The surface that the nanobody covers on its target, an HTH merR-type domain-containing protein, is mostly helical, with a short loop alongside. It mixes nonpolar side chains with acidic and basic ones. All structures and binding effects described here are computed, and none has been measured.

The target sequence, which may be one domain of the protein: MTLGREVEGVIWMTVREAAAFTGRRVDTIYSWERRGLLTDPRRDEHGRRIYRQQQIADVEFAVRERAKRILNRQAA

The starting nanobody: QVQLQESGGGLVQAGGSLRLSCAASGGDMEFYAFGWFRQAPGKEREFVAASSEILGKTYYADSVRGRFTISRDNAKNTVYLEMNSLKPEDTAVYYCAAGISSYNLGRRASDYKFWGQGTQVTVSS

In silico complex, binder last:
Amino acid sequence: MTLGREVEGVIWMTVREAAAFTGRRVDTIYSWERRGLLTDPRRDEHGRRIYRQQQIADVEFAVRERAKRILNRQAA
Amino acid sequence: QVQLQESGGGLVQAGGSLRLSCAASGGDMEFYAFGWFRQAPGKEREFVAASSEILGKTYYADSVRGRFTISRDNAKNTVYLEMNSLKPEDTAVYYCAAGISSYNLGRRASDYKFWGQGTQVTVSS
């Protein structure tokens, strides 16, 4: 599976690729943009917004960790 | 986008105390870790302290451990740095910074995407 593209040793992903990479819906990735969780996009040769893979992974991790905290509180 | 504004800096005698505030707005604040950095004249910006509520972690530079305390008031979207037992070497411009809470987030300025304008702290001997 090849998601994203490498530029100078860094993997960049479109919104659709980020959705596939994280297993999230495209609308979820768009919501991250609106909420200020995804920033500093570049544009690819087709004008599509691309983000560093590491930024996508970091946001997904933060969302997952928050969800775990909510579930832990409810279990108590 | 996240916006940060520091306040509470000033002049204080050695041994004294000072509390810095960082008002945060924009974005979804609970997903951010907040950090304090400082820069003295002629020196590189250095890490002071950071906190991530999501990760339940706090970090301090060795030079301030036991003297400085970072805390957060989520109701006010404000991060604090309580500085006690101040020394002349603590003199610097103090910056508030924010970055997404990730397992890699730590002591490096490059881990933080949003920055305030800074507040001067001067500790006289």

Numbering runs sequentially along each chain and follows no antibody scheme. At the start, the nanobody's CDR1 loop meets the target's Arg35, Gly36, Leu37, Ala62, Val63 and Arg66. CDR2 lies against Phe61, Glu65, Arg66 and Arg69, and CDR3 against Leu37, Asp58, Val59 and Phe61. Substitutions are always in the nanobody. Each trial is made on, and compared with, the template, meaning the best design so far.

The first trial is G27S+F31Y+S102N+K113V. In CDR1, Gly27 grazes the target's Arg35, while Phe31 packs against Arg35, Leu37, Ala62, Val63 and Arg66. In CDR3, Ser102 rests on the target's Asp58, and Lys113 brushes Thr39 and Asp40. Predicted affinity is about the same, so the template stays. Asn102 hydrogen-bonds to Asp58 and reaches Phe61, and Ser27 still only grazes Arg35. However, Tyr31 gives up Arg35, Val113 makes no lasting contact, and the nanobody's Tyr32 loses its hydrogen bond to the Gly36 backbone. Gains and losses may cancel.

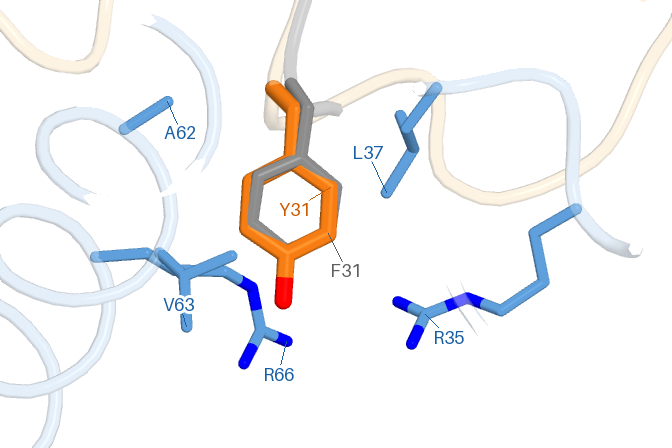
F31Y beside the target's Arg35, Leu37, Ala62, Val63 and Arg66, with the old side chain gray, the new one orange and target residues blue. Here and below, any dashes link polar atoms that lie close in one sampled model; only those that persist from model to model count as bonds in the text.

L55Y changes a CDR2 leucine that packs against the target's Phe61. The substitution is computed to be unfavorable, and the variant cannot be placed reliably on the target. Although aromatic rings often pair well, tyrosine may be too bulky or too polar for this spot.

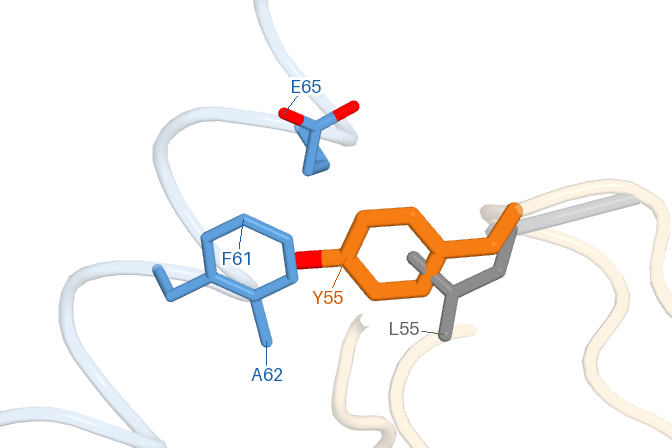
L55Y, laid onto the template's pose, near the target's Phe61, Ala62 and Glu65.

Next comes G27E+F31E+E53Q+I54E. Gly27 and Phe31 sit as before; in CDR2, Glu53 makes a backbone hydrogen bond to the target's Arg69, and Ile54 lies against Glu65 and Arg66. Predicted affinity is lower, with no dependable binding geometry. Acids might seem suited to the nearby arginines, but placing them at 31 and 54 probably sacrifices nonpolar packing. The individual effects cannot be separated.

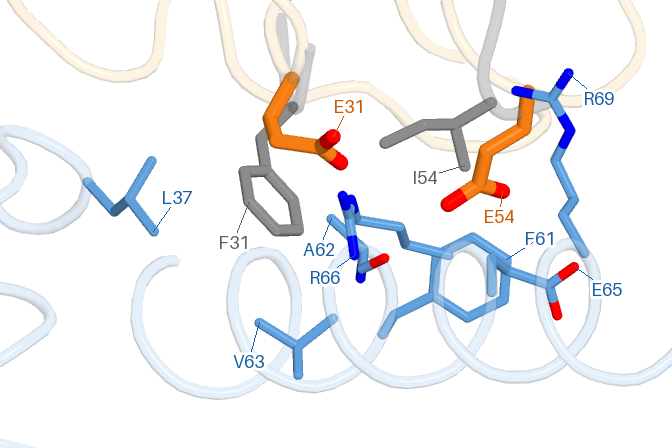
F31E and I54E, laid onto the template's pose, with the target's Leu37, Ala62, Val63, Glu65 and Arg66.

S101R replaces a CDR3 serine in faint contact with the target's Asp58, Phe61 and Ala62. Here predicted affinity is lower, and the pose is uncertain. So light an original contact explains little, though a long, charged side chain might disturb the loop.

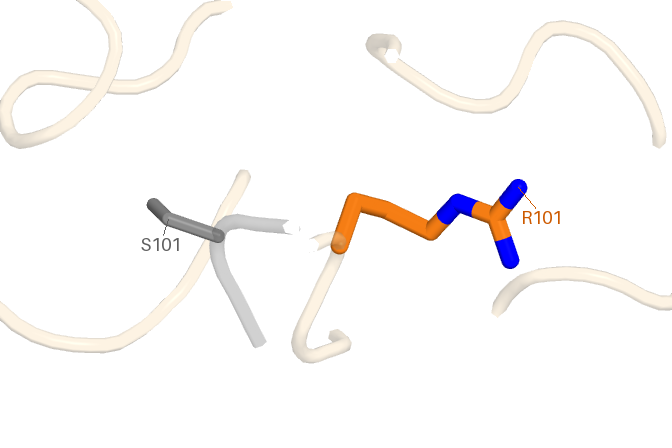
S101R, with no target residue close enough to be drawn.

In E30W+I54D, the CDR1 residue Glu30 starts out packed against the target's Arg66 and salt-bridged to it, and Ile54 touches Glu65 and Arg66. The pair is computed to be unfavorable and yields no trustworthy complex. Tryptophan cannot form the salt bridge, and aspartate brings a negative charge near Glu65; either could be responsible.

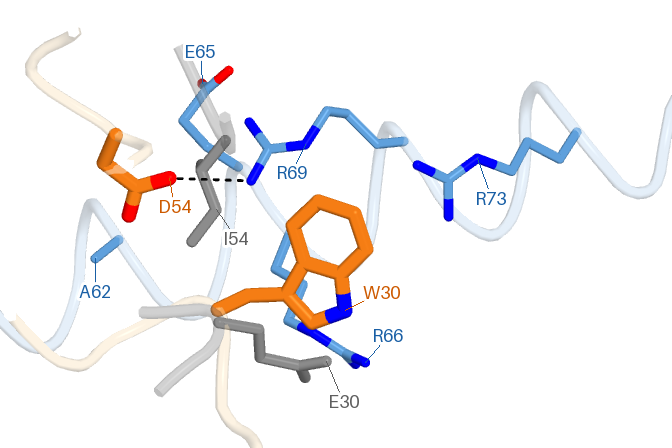
E30W and I54D near the target's Ala62, Glu65, Arg66 and Arg69.

Y32L alters the CDR1 tyrosine that packs on the target's Leu37 and hydrogen-bonds to the backbone of Gly36. Predicted affinity is lower, and the model settles on no clear arrangement. The first trial loses that hydrogen bond at no net cost, so the ring's shape and packing may matter more than its hydroxyl.

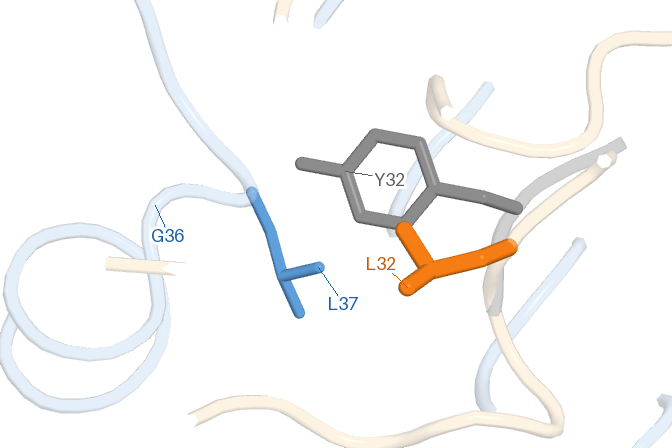
Y32L next to the target's Gly36 and Leu37.

F31L acts on the neighboring phenylalanine, which contacts the target's Arg35, Leu37, Ala62, Val63 and Arg66. This substitution is computed to be favorable, and the variant becomes the template. Leu31 keeps all those partners except Arg35, and the nanobody's Asp28 gains a salt bridge to Arg66. Tyr32 loses its bond to Gly36, and the nanobody's Ile100 leaves Leu37. A smaller nonpolar side chain may fit this patch more easily and let CDR1 settle toward Arg66.

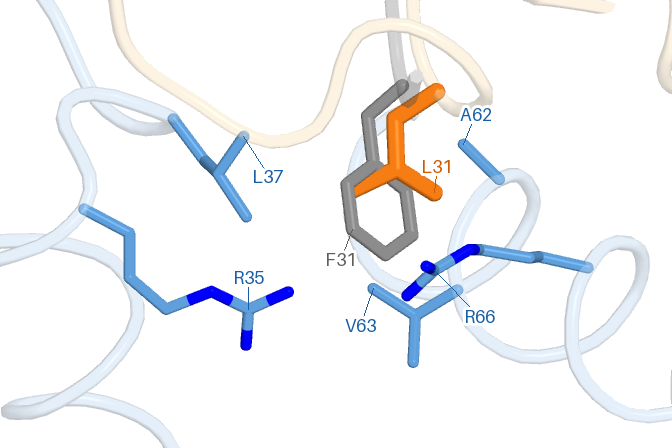
F31L among the target's Arg35, Leu37, Ala62, Val63 and Arg66.

I54L+N104R follows. In the current template, Ile54 packs against the target's Ala62, Glu65, Arg66 and Arg69, whereas Asn104 in CDR3 has no persistent partner. Predicted affinity is higher, and both substitutions are carried forward. Leu54 packs on Ala62, Glu65 and Arg66 and makes a backbone hydrogen bond to Arg69. Arg104 lies against the target's Gln54 and forms a salt bridge with Asp58. Elsewhere, the nanobody's Phe114 meets Thr39, while the salt bridges from Asp28 to Arg66 and from Glu53 to Arg69 disappear. Better-shaped packing and the new charge pair are both plausible contributors.

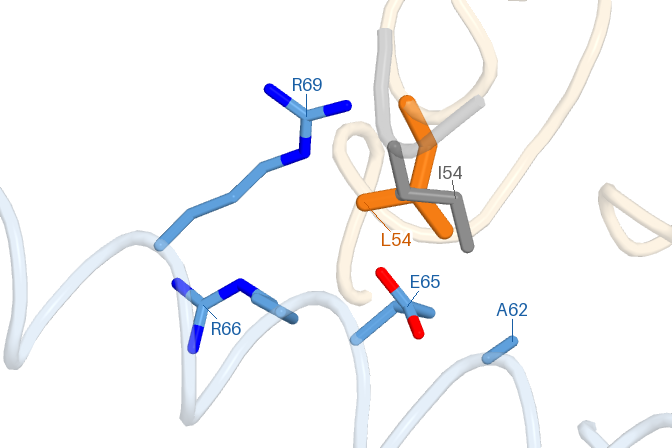
I54L with the target's Ala62, Glu65, Arg66 and Arg69.

L54K then changes that leucine, seated on the target's Ala62, Glu65 and Arg66. Predicted affinity is much lower, and no convincing pose emerges. Lysine could in principle pair with Glu65, but it also puts positive charge near Arg66 and Arg69. The site appears to prefer a branched hydrocarbon that can lie on Ala62 and the nonpolar stems of the charged residues.

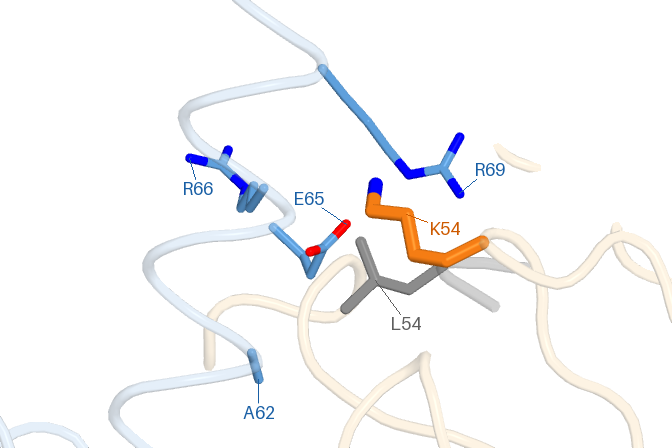
L54K, laid onto the template's pose, beside the target's Ala62, Glu65, Arg66 and Arg69.

R104P replaces the arginine that contacts the target's Gln54 and pairs with Asp58. It is computed to be strongly unfavorable, leaving the nanobody's placement unresolved. Proline removes the charge and also restricts the backbone, so the cost may reflect a distorted CDR3 as well as a missing salt bridge.

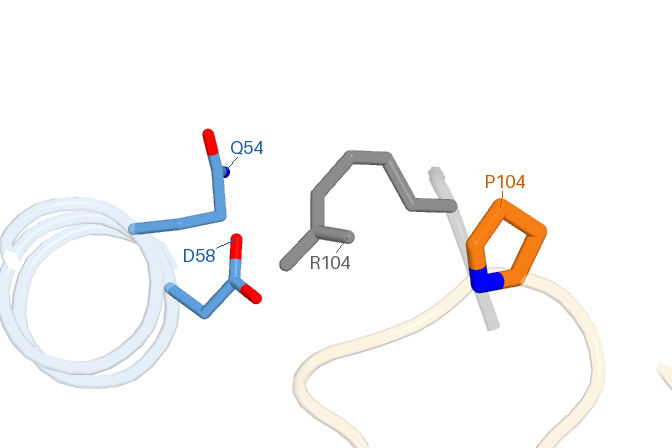
R104P near the target's Gln54 and Asp58.

With D28Q, attention returns to CDR1, where Asp28 forms a salt bridge with the target's Arg35. Predicted affinity is lower. Gln28 still reaches Arg35, but through a hydrogen bond from a neutral amide, which suggests that the negative charge itself is useful.

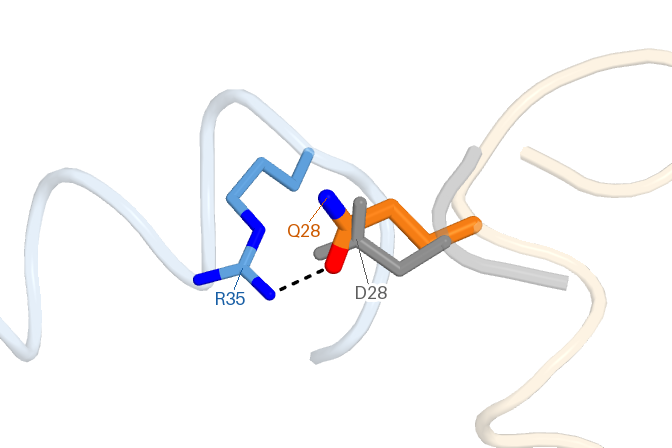
D28Q with the target's Arg35.

D28Y exchanges the same partner of Arg35 for an aromatic residue. The result is a far lower predicted affinity, without a well-defined complex. Tyrosine lacks the charge, as glutamine does, and its bulk may account for the larger penalty.

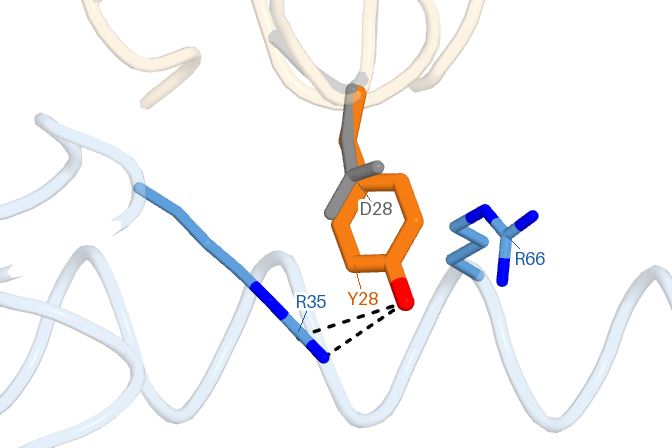
D28Y near the target's Arg35 and Arg66.

L54T+S102E involves Leu54, against the target's Ala62, Glu65 and Arg66, and Ser102, against Asp58. Together they are computed to be highly unfavorable, and the binding mode is unclear. Threonine offers less nonpolar surface, and glutamate would set one acid beside another. Either could explain the loss.

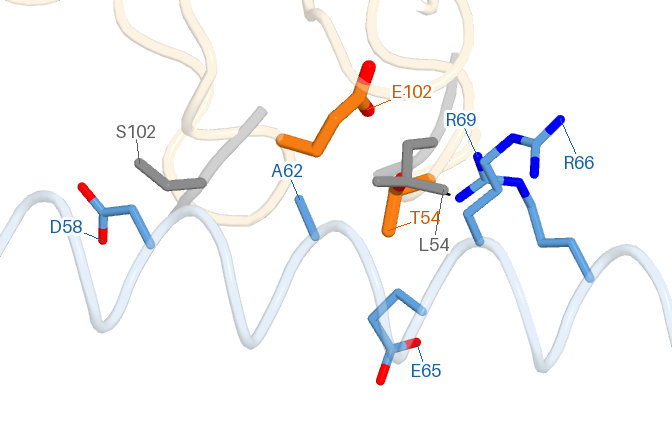
L54T and S102E with the target's Asp58, Ala62, Glu65 and Arg66.

I100H+S101K changes adjacent CDR3 residues. Ile100 packs on the target's Asp58 and Val59, and Ser101 only skims Asp58, Phe61 and Ala62. Predicted affinity is much lower, and the variant finds no reliable seat. A polar histidine may be a poor partner for Val59, while lysine resembles the arginine that is unfavorable at 101 on its own.

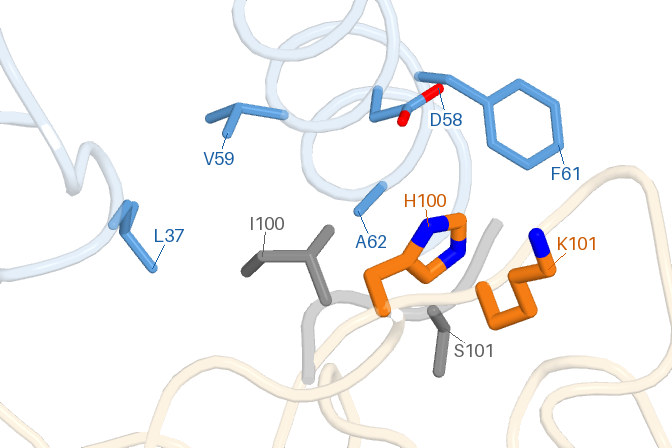
I100H and S101K, laid onto the template's pose, near the target's Asp58, Val59, Phe61 and Ala62.

E30W+L54Q+I100Y+S102H spans all three loops. Glu30 pairs with the target's Arg66, Leu54 covers Ala62, Glu65 and Arg66, Ile100 touches Asp58 and Val59, and Ser102 touches Asp58. The combination is computed to be very unfavorable, with no credible pose. It removes a salt bridge, makes position 54 polar and adds rings near Asp58, too many changes to blame any one.

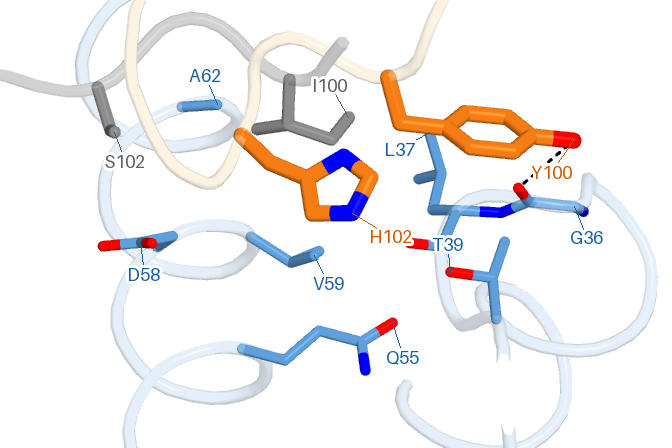
I100Y and S102H near the target's Leu37, Asp58, Val59 and Ala62.

Y103L tests the CDR3 tyrosine lying on the target's Phe61. Predicted affinity is essentially unchanged, and the template keeps tyrosine. Leu103 also packs on Phe61, so this contact seems to need nonpolar surface but not necessarily an aromatic ring.

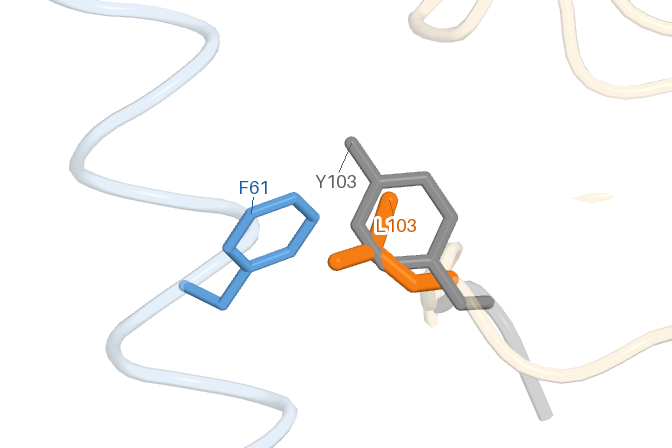
Y103L against the target's Phe61.

D28E lengthens the acid that pairs with the target's Arg35 by one methylene group. Predicted affinity is higher, and Glu28 enters the template. It forms salt bridges with both Arg35 and Arg66. Unlike glutamine and tyrosine, glutamate preserves the charge, and its extra reach probably makes it easier to engage the arginines together.

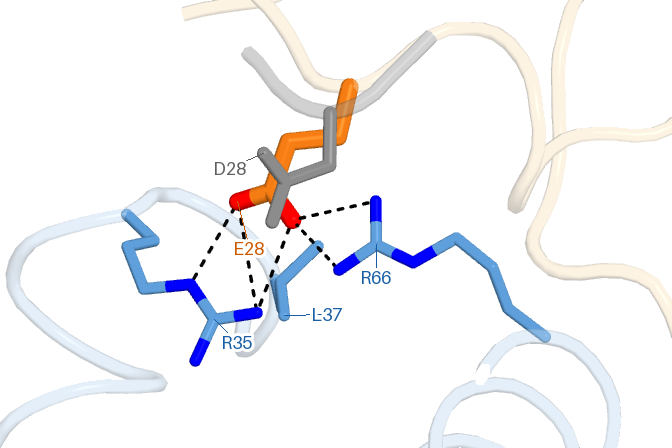
D28E with the target's Arg35, Leu37 and Arg66.

In K57S+G99V+S101T+Y103P, neither Lys57 in CDR2 nor Gly99 in CDR3 has a stable target contact. Ser101 lightly touches the target's Asp58, Phe61 and Ala62, and Tyr103 rests on Phe61. The set is computed to be favorable and is kept whole. Thr101 and Pro103 both pack on Phe61, and Ile100 gains Ala62, while Ser57 and Val99 make no steady contact. Arg104 loses Gln54 and Asp58, so its salt bridge is apparently dispensable in this setting. Closer packing or a stiffer CDR3 may compensate, though no single substitution can be credited.

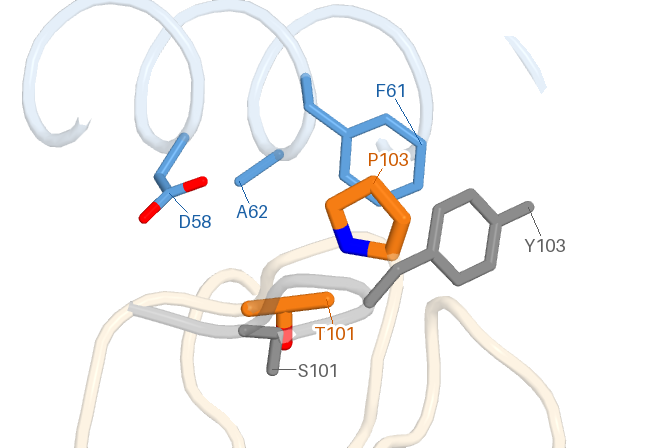
S101T and Y103P near the target's Asp58, Phe61 and Ala62.

E30D+A33T+G56D+Y112F changes Glu30, which packs on and pairs with the target's Arg66, along with Ala33 in CDR1, Gly56 in CDR2 and Tyr112 in CDR3, none of which holds a contact. Predicted affinity is higher, and all four join the template. Asp30 retains the salt bridge to Arg66, and Asp56 adds one to Arg69. Glu28 now also packs on Arg66, and Arg104 recovers Gln54 and Asp58. Thr33 and Phe112 have no steady target partner. Improved charge pairing is a likely reason, although indirect effects on loop shape cannot be excluded.

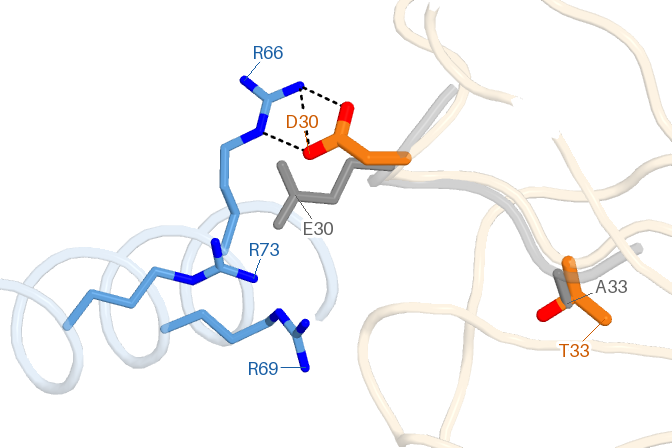
E30D and A33T, with the target's Arg66, Arg69 and Arg73.

That variant is the best design overall, with a confidently modelled interface and a far higher predicted affinity than the starting nanobody. It carries D28E+E30D+F31L+A33T+I54L+G56D+K57S+G99V+S101T+Y103P+N104R+Y112F.

Its sequence: QVQLQESGGGLVQAGGSLRLSCAASGGEMDLYTFGWFRQAPGKEREFVAASSELLDSTYYADSVRGRFTISRDNAKNTVYLEMNSLKPEDTAVYYCAAVITSPRLGRRASDFKFWGQGTQVTVSS

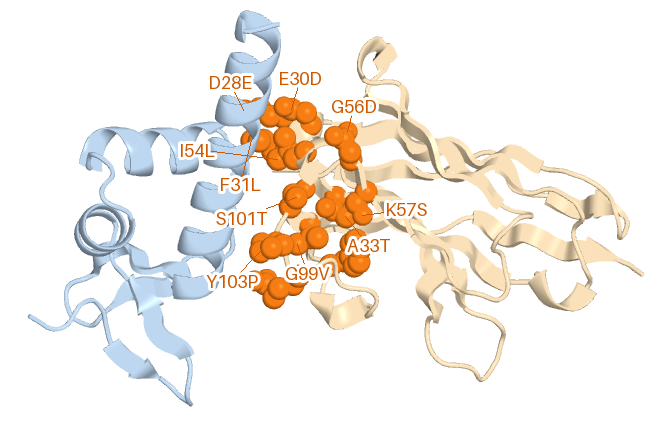
The whole final complex, with the target pale blue, the nanobody pale orange and the side chains that differ from the start as orange spheres.

For this target, the predictions favor a nonpolar center bordered by matched charges. In the center, they favor leucine at nanobody positions 31 and 54, covering the target's Leu37, Ala62 and the stems of Glu65 and Arg66. Tyr32 stays on Leu37, Leu55 on Phe61 and Glu65, and Ile100 on Asp58, Val59 and Ala62. Position 103 accepts varied nonpolar surfaces against Phe61.

At the border, the predictions favor acids facing the target's arginines: Glu28 for Arg35 and Arg66 and, with support only from combined substitutions, Asp30 for Arg66 and Asp56 for Arg69. The target's acids meet bases, with the nanobody's Arg104 at Asp58 and Lys113 at Asp40, though these pairings come and go between designs.

The single substitutions argue against a neutral residue at 28, leucine at 32, lysine at 54, tyrosine at 55, arginine at 101 and proline at 104. Less directly, the combined ones warn against tryptophan at 30, an acid at 31 or 102, polar side chains at 54, and rings at 100.